# Design review: a nanobody against a ClbS/DfsB family protein

The starting design is a nanobody (VHH) that sits across the helices of its target, a bacterial ClbS/DfsB family four-helix bundle protein, using all three CDR loops and part of its framework.

Target sequence: MVLQEIIDDIHALKEDLESYERKYGVLSETFYESYINGEAPEDENWVLDWSDWAGAYKIWLRRQEQYRETIS

Starting nanobody: QVQLQESGGGLVQAGGSLRLSCAASGYISNIWFTAWYRQAPGKEREFVAAIREKDVEFYADSVKGRFTISRDNAKNTVYLQMNSLKPEDTAVYYCAALVLGGHGPTTYWGQGTQVTVSS

Modelled complex:
């Protein structure tokens, strides 16, 4: 990926993460730690949201690593 | 990019069993999560069961103890074993897969398979 694509992804994913944080009332890092440890949503209607949220956070972390590698 | 094909639906009497299959093809190495949803006539699509990374399973309350989700990674197929079927299980069953790739996660849906449970 070129640097501008990495930056664009970081920003777009951040908007998605913030939307979920507002909806579910917890910051993404805290959510993600619970999620990867097997926490299930208490409302079955949240299953797709939580999977999408966790996926977005995982990719956002990868883009952060890619950014650091690109500018070093 | 990911294609999902459901199969195994049909007509069954109450108390019977069916096994649904969801076969995935395309860029399948990045599937993070696979789920079954169902939609009865005049109702909204509802969650049934899901399997995610490390084979963690989730079930809707209405199907717990009757349905079992499982995965065969060699065949890139997720199964839904449905036992003790009831008329209220009648619906089109859809497979969904969440894929981590490109610029973020993307959910893909299959075309659905009809399950009809007669009394």
């Amino acid at each position: 990926m070129v640097l501008q694509e990495i930056i664009d992804d970081i920003h777009a994913l951040k908007e998605d993460l913030e939307s979920y944080e507002r909806k579910y009332g917890v910051l993404s890092e805290t959510f993600y730690e619970s999620y990867i440890n097997g926490e299930a949503p208490e409302d079955e209607n949240w299953v797709l949201d939580w999977s999408d949220w966790a996926g977005a956070y995982k990719i956002w972390l990868r883009r952060q690593e890619q950014y650091r590698e690109t500018i070093s | 990019q990911v294609q999902l094909q459901e199969s195994g639906g049909g007509l069954v009497q109450a108390g019977g069993s069916l096994r649904l299959s969801c076969a995935a093809s395309g860029y399948i190495s990045n599937i993070w999560f696979t789920a079954w949803y169902r939609q009865a006539p005049g109702k909204e699509r509802e969650f049934v069961a899901a399997i995610r990374e490390k084979d963690v399973e989730f079930y809707a309350d209405s199907v717990k103890g009757r349905f079992t989700i499982s995965r065969d990674n060699a065949k890139n197929t997720v199964y839904l074993q449905m036992n003790s079927l009831k008329p209220e299980d009648t619906a089109v069953y859809y497979c969904a897969a969440l894929v981590l790739g490109g610029h973020g996660p993307t959910t893909y849906w299959g075309q659905g398979t009809q399950v009809t449970v007669s009394s």

In CDR1, Trp32 rests against target Tyr35 and Lys58, while Phe33 covers target Val47, Leu48 and Ser51. In CDR2, Arg52 hydrogen-bonds to the backbone of target Tyr35. CDR3 follows the target helix from Ser51 to Arg63 and reaches across to Asp9. The framework meets target Glu44, Val47 and Leu48.

Numbering is sequential along each chain and follows no antibody scheme. Every structure here, and every gain, loss or tie, is computed rather than measured. Each round mutates the parent sequence, meaning the best design so far.

## Round 1: F58Y

F58Y in CDR2 ranks better and enters the parent sequence. Tyrosine lies against target Ala40 and Val47 just as phenylalanine does, while binder Trp109 loses contact with target Leu48. The added hydroxyl has no evident partner, so the contacts do not explain the gain.

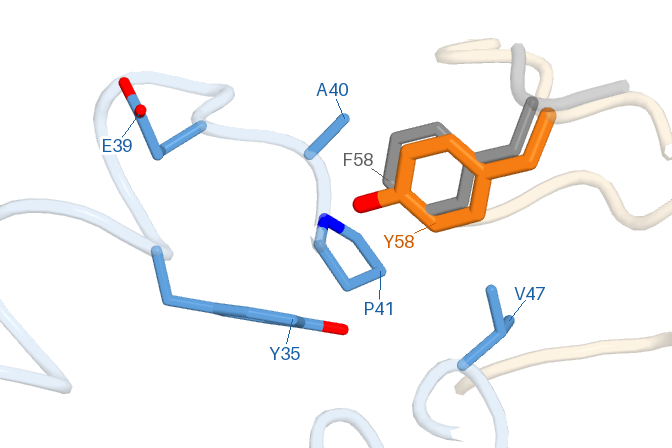
F58Y beside target Ala40 and Val47, with the old side chain in gray, the new one in orange and target residues in blue. These views use one predicted model apiece and draw its polar contacts as dashes; the text goes by what most predictions agree on, which may be fewer bonds.

## Round 2: H103V

With H103V in CDR3, the design ranks far worse. Histidine leans on target Asp9 and hydrogen-bonds to it, whereas valine only grazes target Asp9 and Leu13. A short hydrocarbon cannot donate a bond to a carboxylate, which probably accounts for the drop.

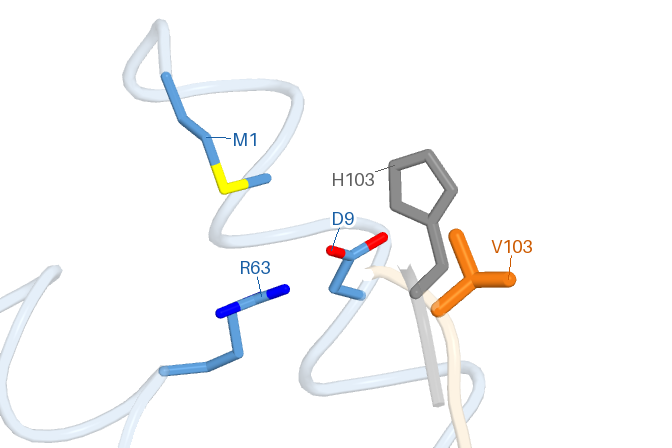
H103V with target Met1, Asp9 and Arg63.

## Round 3: G101V

G101V, also in CDR3, leaves the ranking about the same. Glycine just brushes target Ile59, and valine makes no lasting contact. The position seems to have room for this side chain without profiting from it, and the parent sequence keeps Gly101.

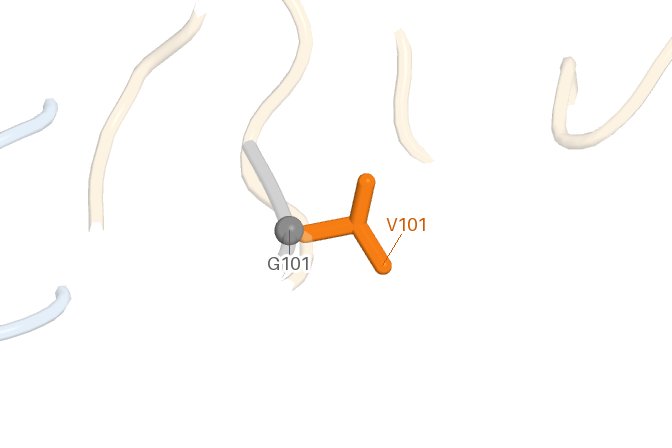
G101V, with no target residue near enough to be drawn.

## Round 4: P105K

The CDR3 mutation P105K ranks far worse. Proline fits against target Gly55 and Ala56, whose small size leaves a shallow patch on the helix. Lysine forms salt bridges with target Asp16 and Asp52 and still touches Ala56, but leaves Gly55. Charge pairing apparently cannot replace the close fit of proline or its restraint on the loop.

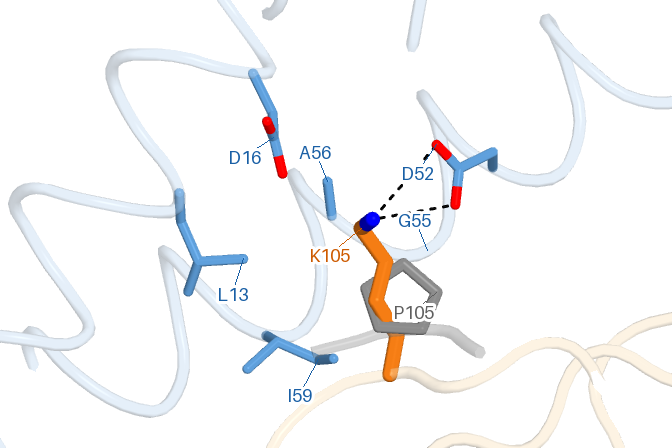
P105K among target Asp16, Asp52, Gly55 and Ala56.

## Round 5: R52L

R52L in CDR2 ranks far worse than the parent sequence. Arginine lies along target Tyr35 and donates a hydrogen bond to its backbone, a bond the leucine side chain cannot make. That loss is a plausible cause, but the variant cannot be placed reliably on the target.

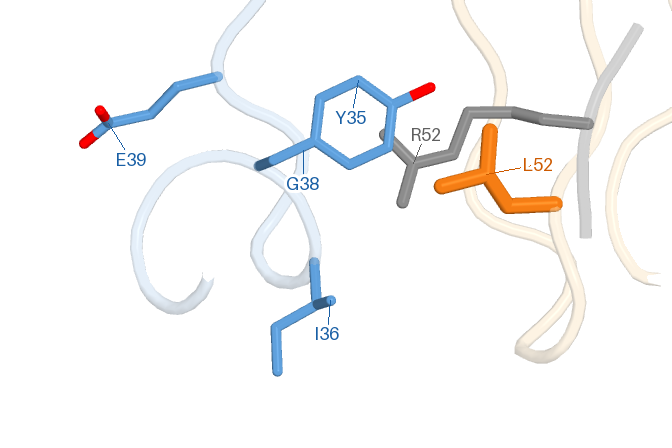
R52L near target Tyr35, Gly38 and Glu39.

## Round 6: P105F

Back in CDR3, P105F ranks far worse. The contact with target Gly55 and Ala56 gives way to an uncertain binding arrangement. A phenyl ring may be too large for so close an approach to the helix, and the loop also loses the stiffness of proline.

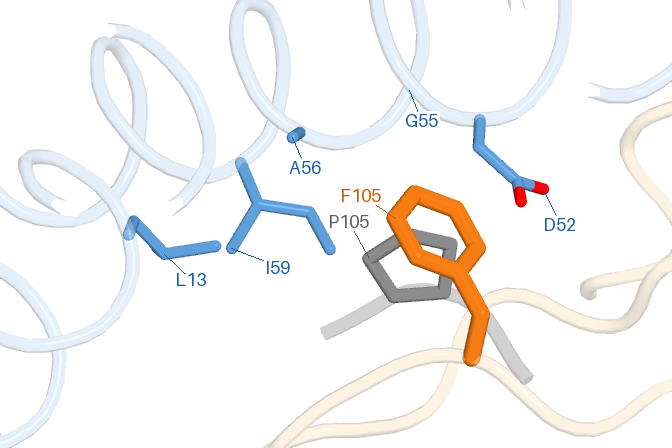
P105F with target Asp52, Gly55, Ala56 and Ile59.

## Round 7: R52F

R52F gives a design that ranks far worse. Phenylalanine could in principle stack with target Tyr35, but it has no donor to continue arginine's bond to the backbone. No dependable placement emerges, suggesting that a flat side chain alone is insufficient.

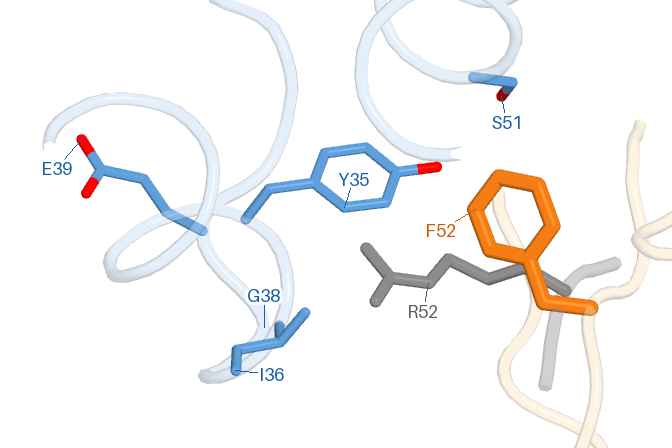
R52F near target Tyr35, Ile36, Gly38 and Glu39.

## Round 8: F33Q and Y58S

Together, F33Q in CDR1 and Y58S in CDR2 rank better, and both are carried forward. Gln33 gives up phenylalanine's contacts with target Val47 and Leu48 but stays against Ser51, now with a hydrogen bond. Ser58 keeps target Val47 and releases Ala40.

Elsewhere in CDR2, Arg52 gains a bond to the backbone of target Glu39, Lys54 gains one to the backbone of target Ile36, and Val56 meets target Gly38. Binder Leu98 loses target Asp52. Removing the rings may let CDR2 settle closer to the target loop, though neither mutation can be credited alone.

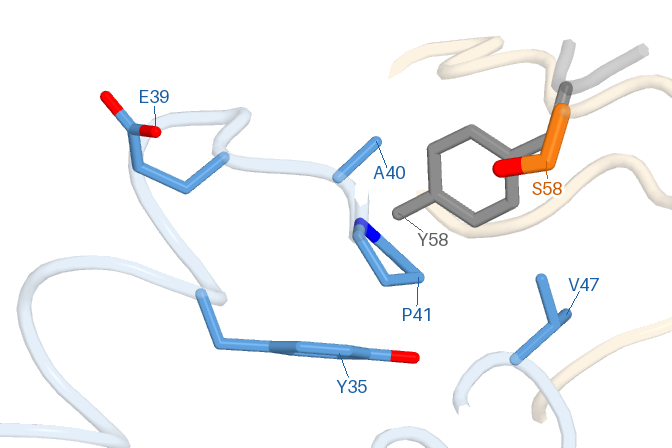
Y58S beside target Glu39, Ala40, Pro41 and Val47.

## Round 9: Q33L

Q33L ranks about level with the parent sequence, so Gln33 stays. Leucine touches target Ser51 without glutamine's hydrogen bond. Binder Tyr37 picks up target Leu48, and binder Arg52 adds contact and a backbone bond with target Gly38. Meanwhile, binder Trp32 and Lys54 lose their bonds to the target backbone, and binder Ser58 leaves target Val47. These shifts may cancel out, and a polar side chain does not appear essential here.

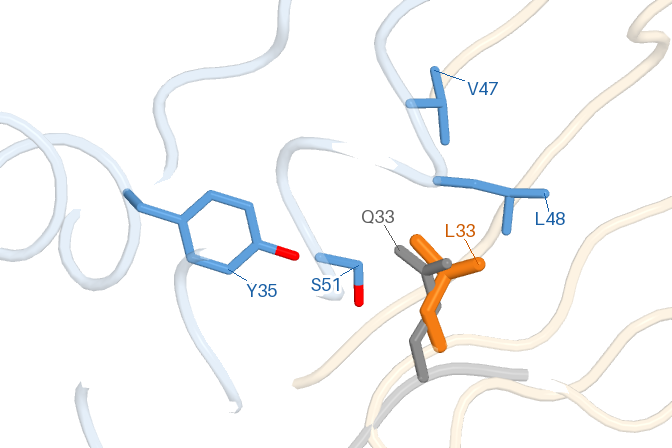
Q33L facing target Tyr35, Val47, Leu48 and Ser51.

## Round 10: P105V

The design ranks far worse with P105V. In the current parent sequence, proline touches target Asp52, Gly55, Ala56 and Ile59; valine retains only Asp52. In the same loop, Leu98 comes off target Ser51 and His103 no longer rests against target Asp9. Gains elsewhere, including a bond from binder Gln33 to target Tyr35, do not compensate. Since valine is close to proline in size, the ring's shape and hold on the backbone probably matter.

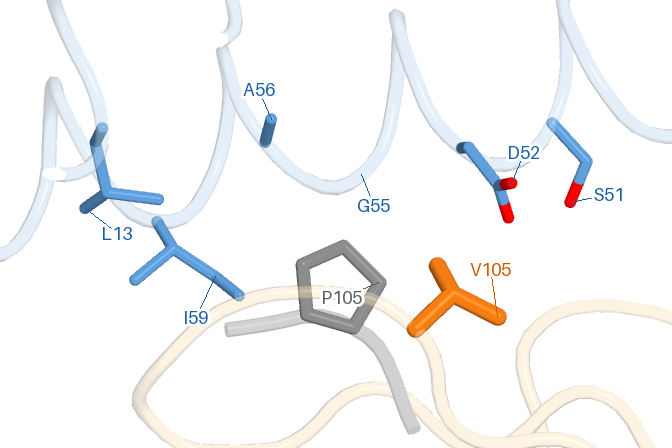
P105V with target Asp52, Gly55, Ala56 and Ile59.

## Round 11: H103K and P105E

The CDR3 pair H103K and P105E ranks far worse. It replaces both the histidine bonded to target Asp9 and the proline seated on the helix, and the resulting complex is too uncertain to read. Glutamate near target Asp52 could be repelled, but the two effects cannot be separated.

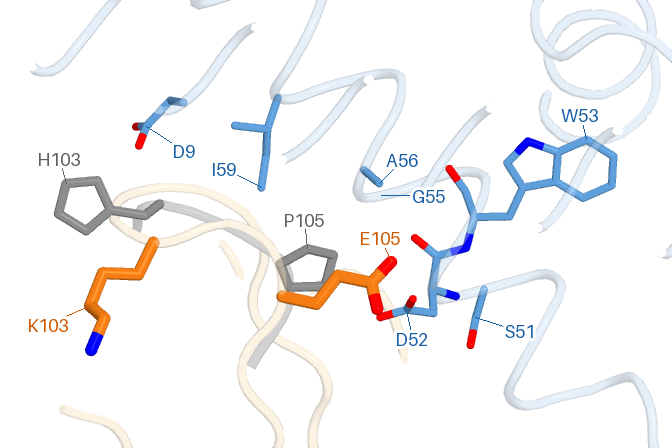
H103K and P105E laid onto the earlier design's pose, near target Asp9, Asp52, Gly55 and Ala56.

## Round 12: R52S

R52S ranks far worse. Arginine now bonds to the target backbone at Tyr35 and Glu39, and with serine the nanobody finds no reliable position. Serine can donate a hydrogen bond but is probably too short to span the gap.

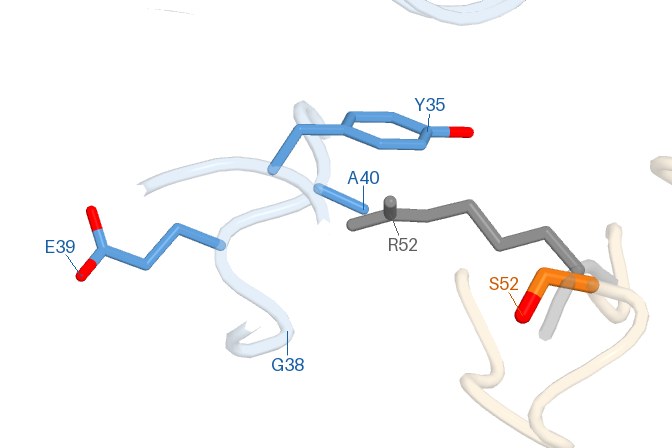
R52S near target Tyr35, Gly38, Glu39 and Ala40.

## Round 13: R52E

Reversing the charge with R52E also ranks far worse, again without a trustworthy placement. Glutamate is an acceptor, as are the backbone carbonyls of target Tyr35 and Glu39 that arginine engages. Taken with leucine, phenylalanine and serine, this suggests that the site needs both reach and hydrogen-bond donors.

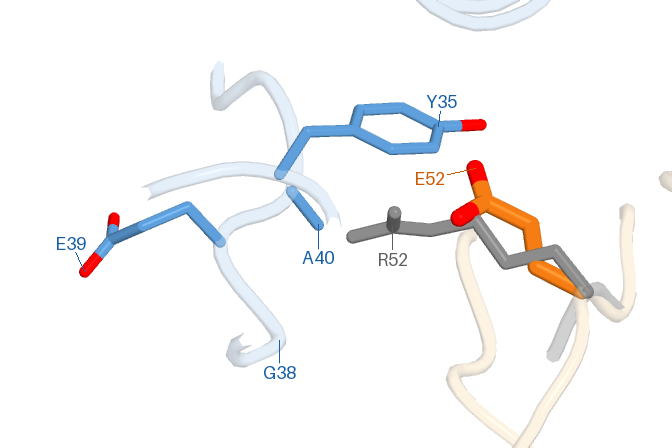
R52E laid onto the earlier design's pose, near target Tyr35, Gly38 and Glu39.

## Round 14: L100Y and G102F

Combining L100Y and G102F in CDR3 ranks far worse. Tyr100 keeps leucine's contacts with target Gly55, Lys58 and Ile59. Phe102 preserves the backbone bond to target Arg63 and adds contact with target Met1. However, binder Trp32 loses its bond to target Ser51, and binder Pro105 leaves target Ile59. These modest changes hardly explain so large a fall; the added bulk or the loss of a flexible glycine may strain the loop.

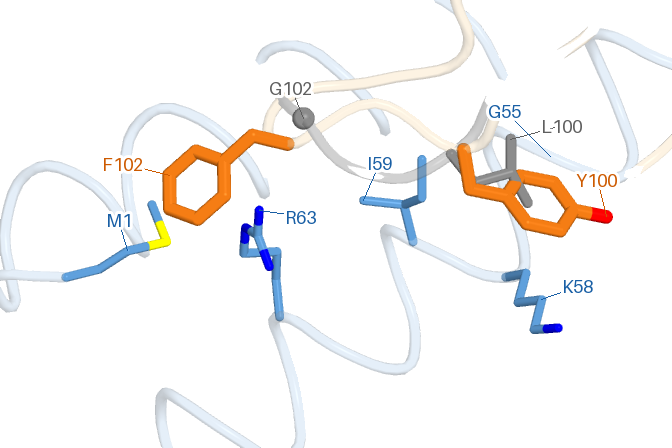
L100Y and G102F with target Met1, Lys58, Ile59 and Arg63.

## Round 15: W32L

In CDR1, W32L ranks far worse. Tryptophan spreads over target Tyr35, Ser51, Ala54, Gly55 and Lys58 and bonds to the Ser51 backbone. Leucine merely skims Gly55 and Lys58, and binder Pro105 loses target Ile59. The broad indole appears to bridge two helices in a way that leucine cannot.

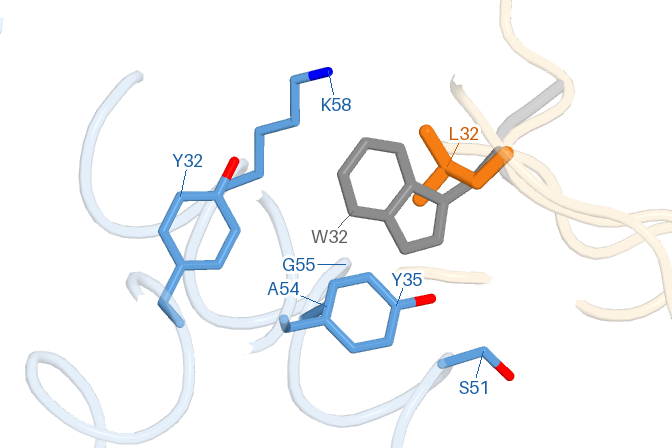
W32L among target Tyr35, Ser51, Ala54, Gly55 and Lys58.

## Round 16: P105N

P105N ranks far worse than the parent sequence. Asparagine hydrogen-bonds to the side chain and backbone of target Asp52 but abandons proline's contacts with Gly55, Ala56 and Ile59. As with lysine, new polar interactions seem a poor exchange for a snug, rigid ring.

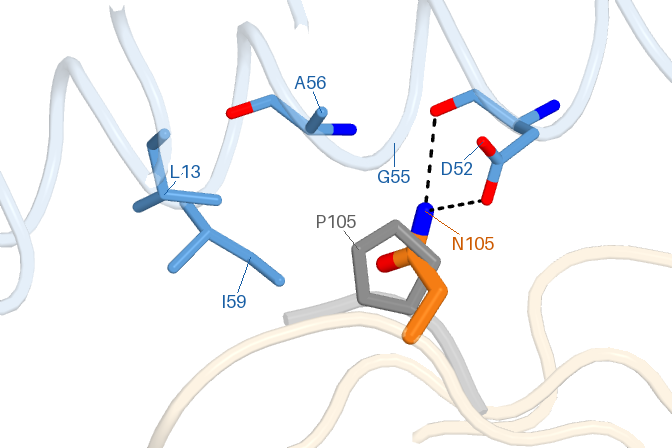
P105N beside target Asp52, Gly55, Ala56 and Ile59.

## Round 17: G102E

With G102E, the design ranks far worse. The backbone bond to target Arg63 persists, and glutamate forms no salt bridge with it, so the contacts leave the drop unexplained. The loop may need a backbone shape that is easiest for glycine, which would also fit round 14.

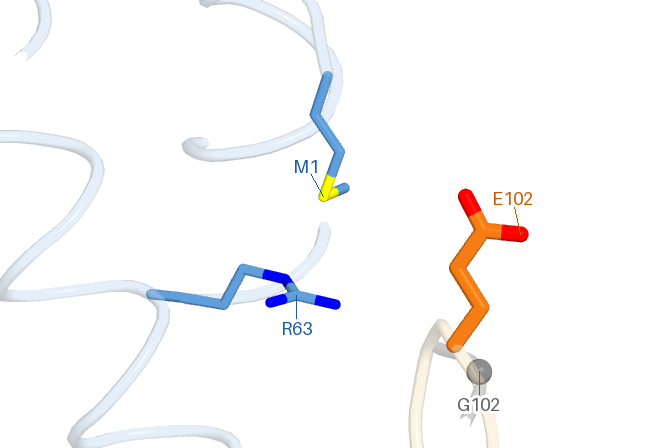
G102E with target Met1 and Arg63.

## Round 18: G104R

G104R in CDR3 ranks better and is kept. Glycine makes only glancing contact with target Leu13 and Ile59, whereas arginine reaches target Asp16 and forms a salt bridge. Binder Gln33 moves its hydrogen bond from target Ser51 to Tyr35, and binder Tyr37 meets target Leu48. Binder Trp32 and Lys54 lose their bonds to the target backbone.

The salt bridge is the likely source of the gain. Lys105 reaches the same aspartate in round 4, but Arg104 does so with the proline still in place.

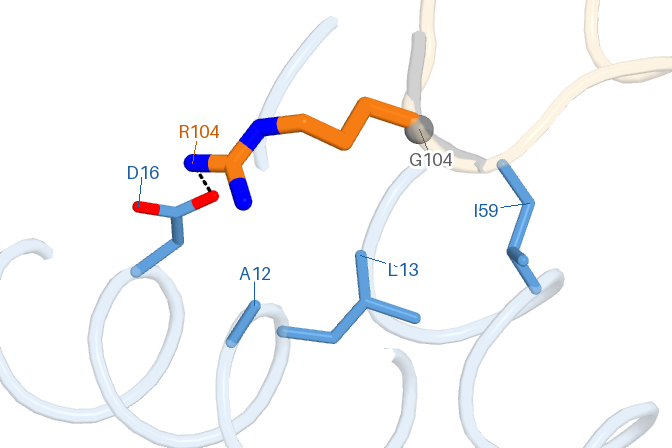
G104R with target Ala12, Leu13, Asp16 and Ile59.

## The final design

The best design comes from round 18 and carries F33Q, F58S (by way of tyrosine) and G104R. It ranks far better than the start, and its interface is predicted with confidence.

Final nanobody: QVQLQESGGGLVQAGGSLRLSCAASGYISNIWQTAWYRQAPGKEREFVAAIREKDVESYADSVKGRFTISRDNAKNTVYLQMNSLKPEDTAVYYCAALVLGGHRPTTYWGQGTQVTVSS

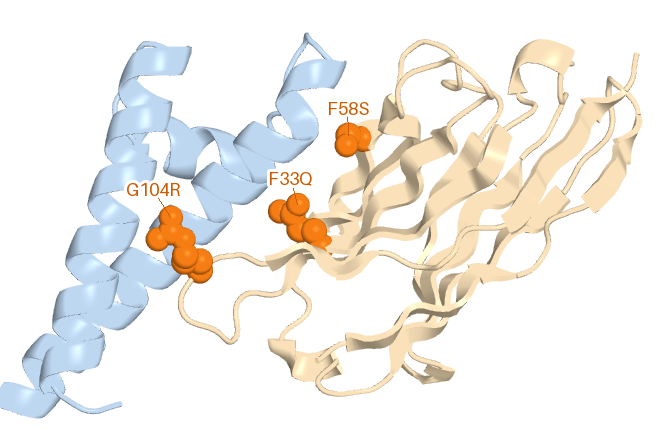
The whole final complex, with the target in pale blue, the binder in pale orange and side chains that differ from the start as orange spheres.

## What this target wants from a binder

The predictions favor a close nonpolar fit around target Gly55, supplied by the binder's broad Trp32, aliphatic Leu100 and rigid Pro105. Around it they favor well-placed polar groups: the long donor Arg52 for the target backbone at Tyr35, Gly38 and Glu39, His103 for target Asp9, Arg104 for target Asp16, and the backbone of Gly102 for target Arg63. The framework aromatics Tyr37 and Phe47 cover target Leu48 and Val47.

Other binder positions look more forgiving. Glutamine and leucine rank alike at 33, position 58 needs no ring when paired with Gln33, and 101 tolerates valine.

The predictions argue against replacing Arg52 or Pro105, shrinking Trp32, putting a small hydrophobe at 103 or an acid at 102, and adding rings at 100 and 102 together. A new hydrogen bond or salt bridge is expected to help most when it leaves those anchors intact.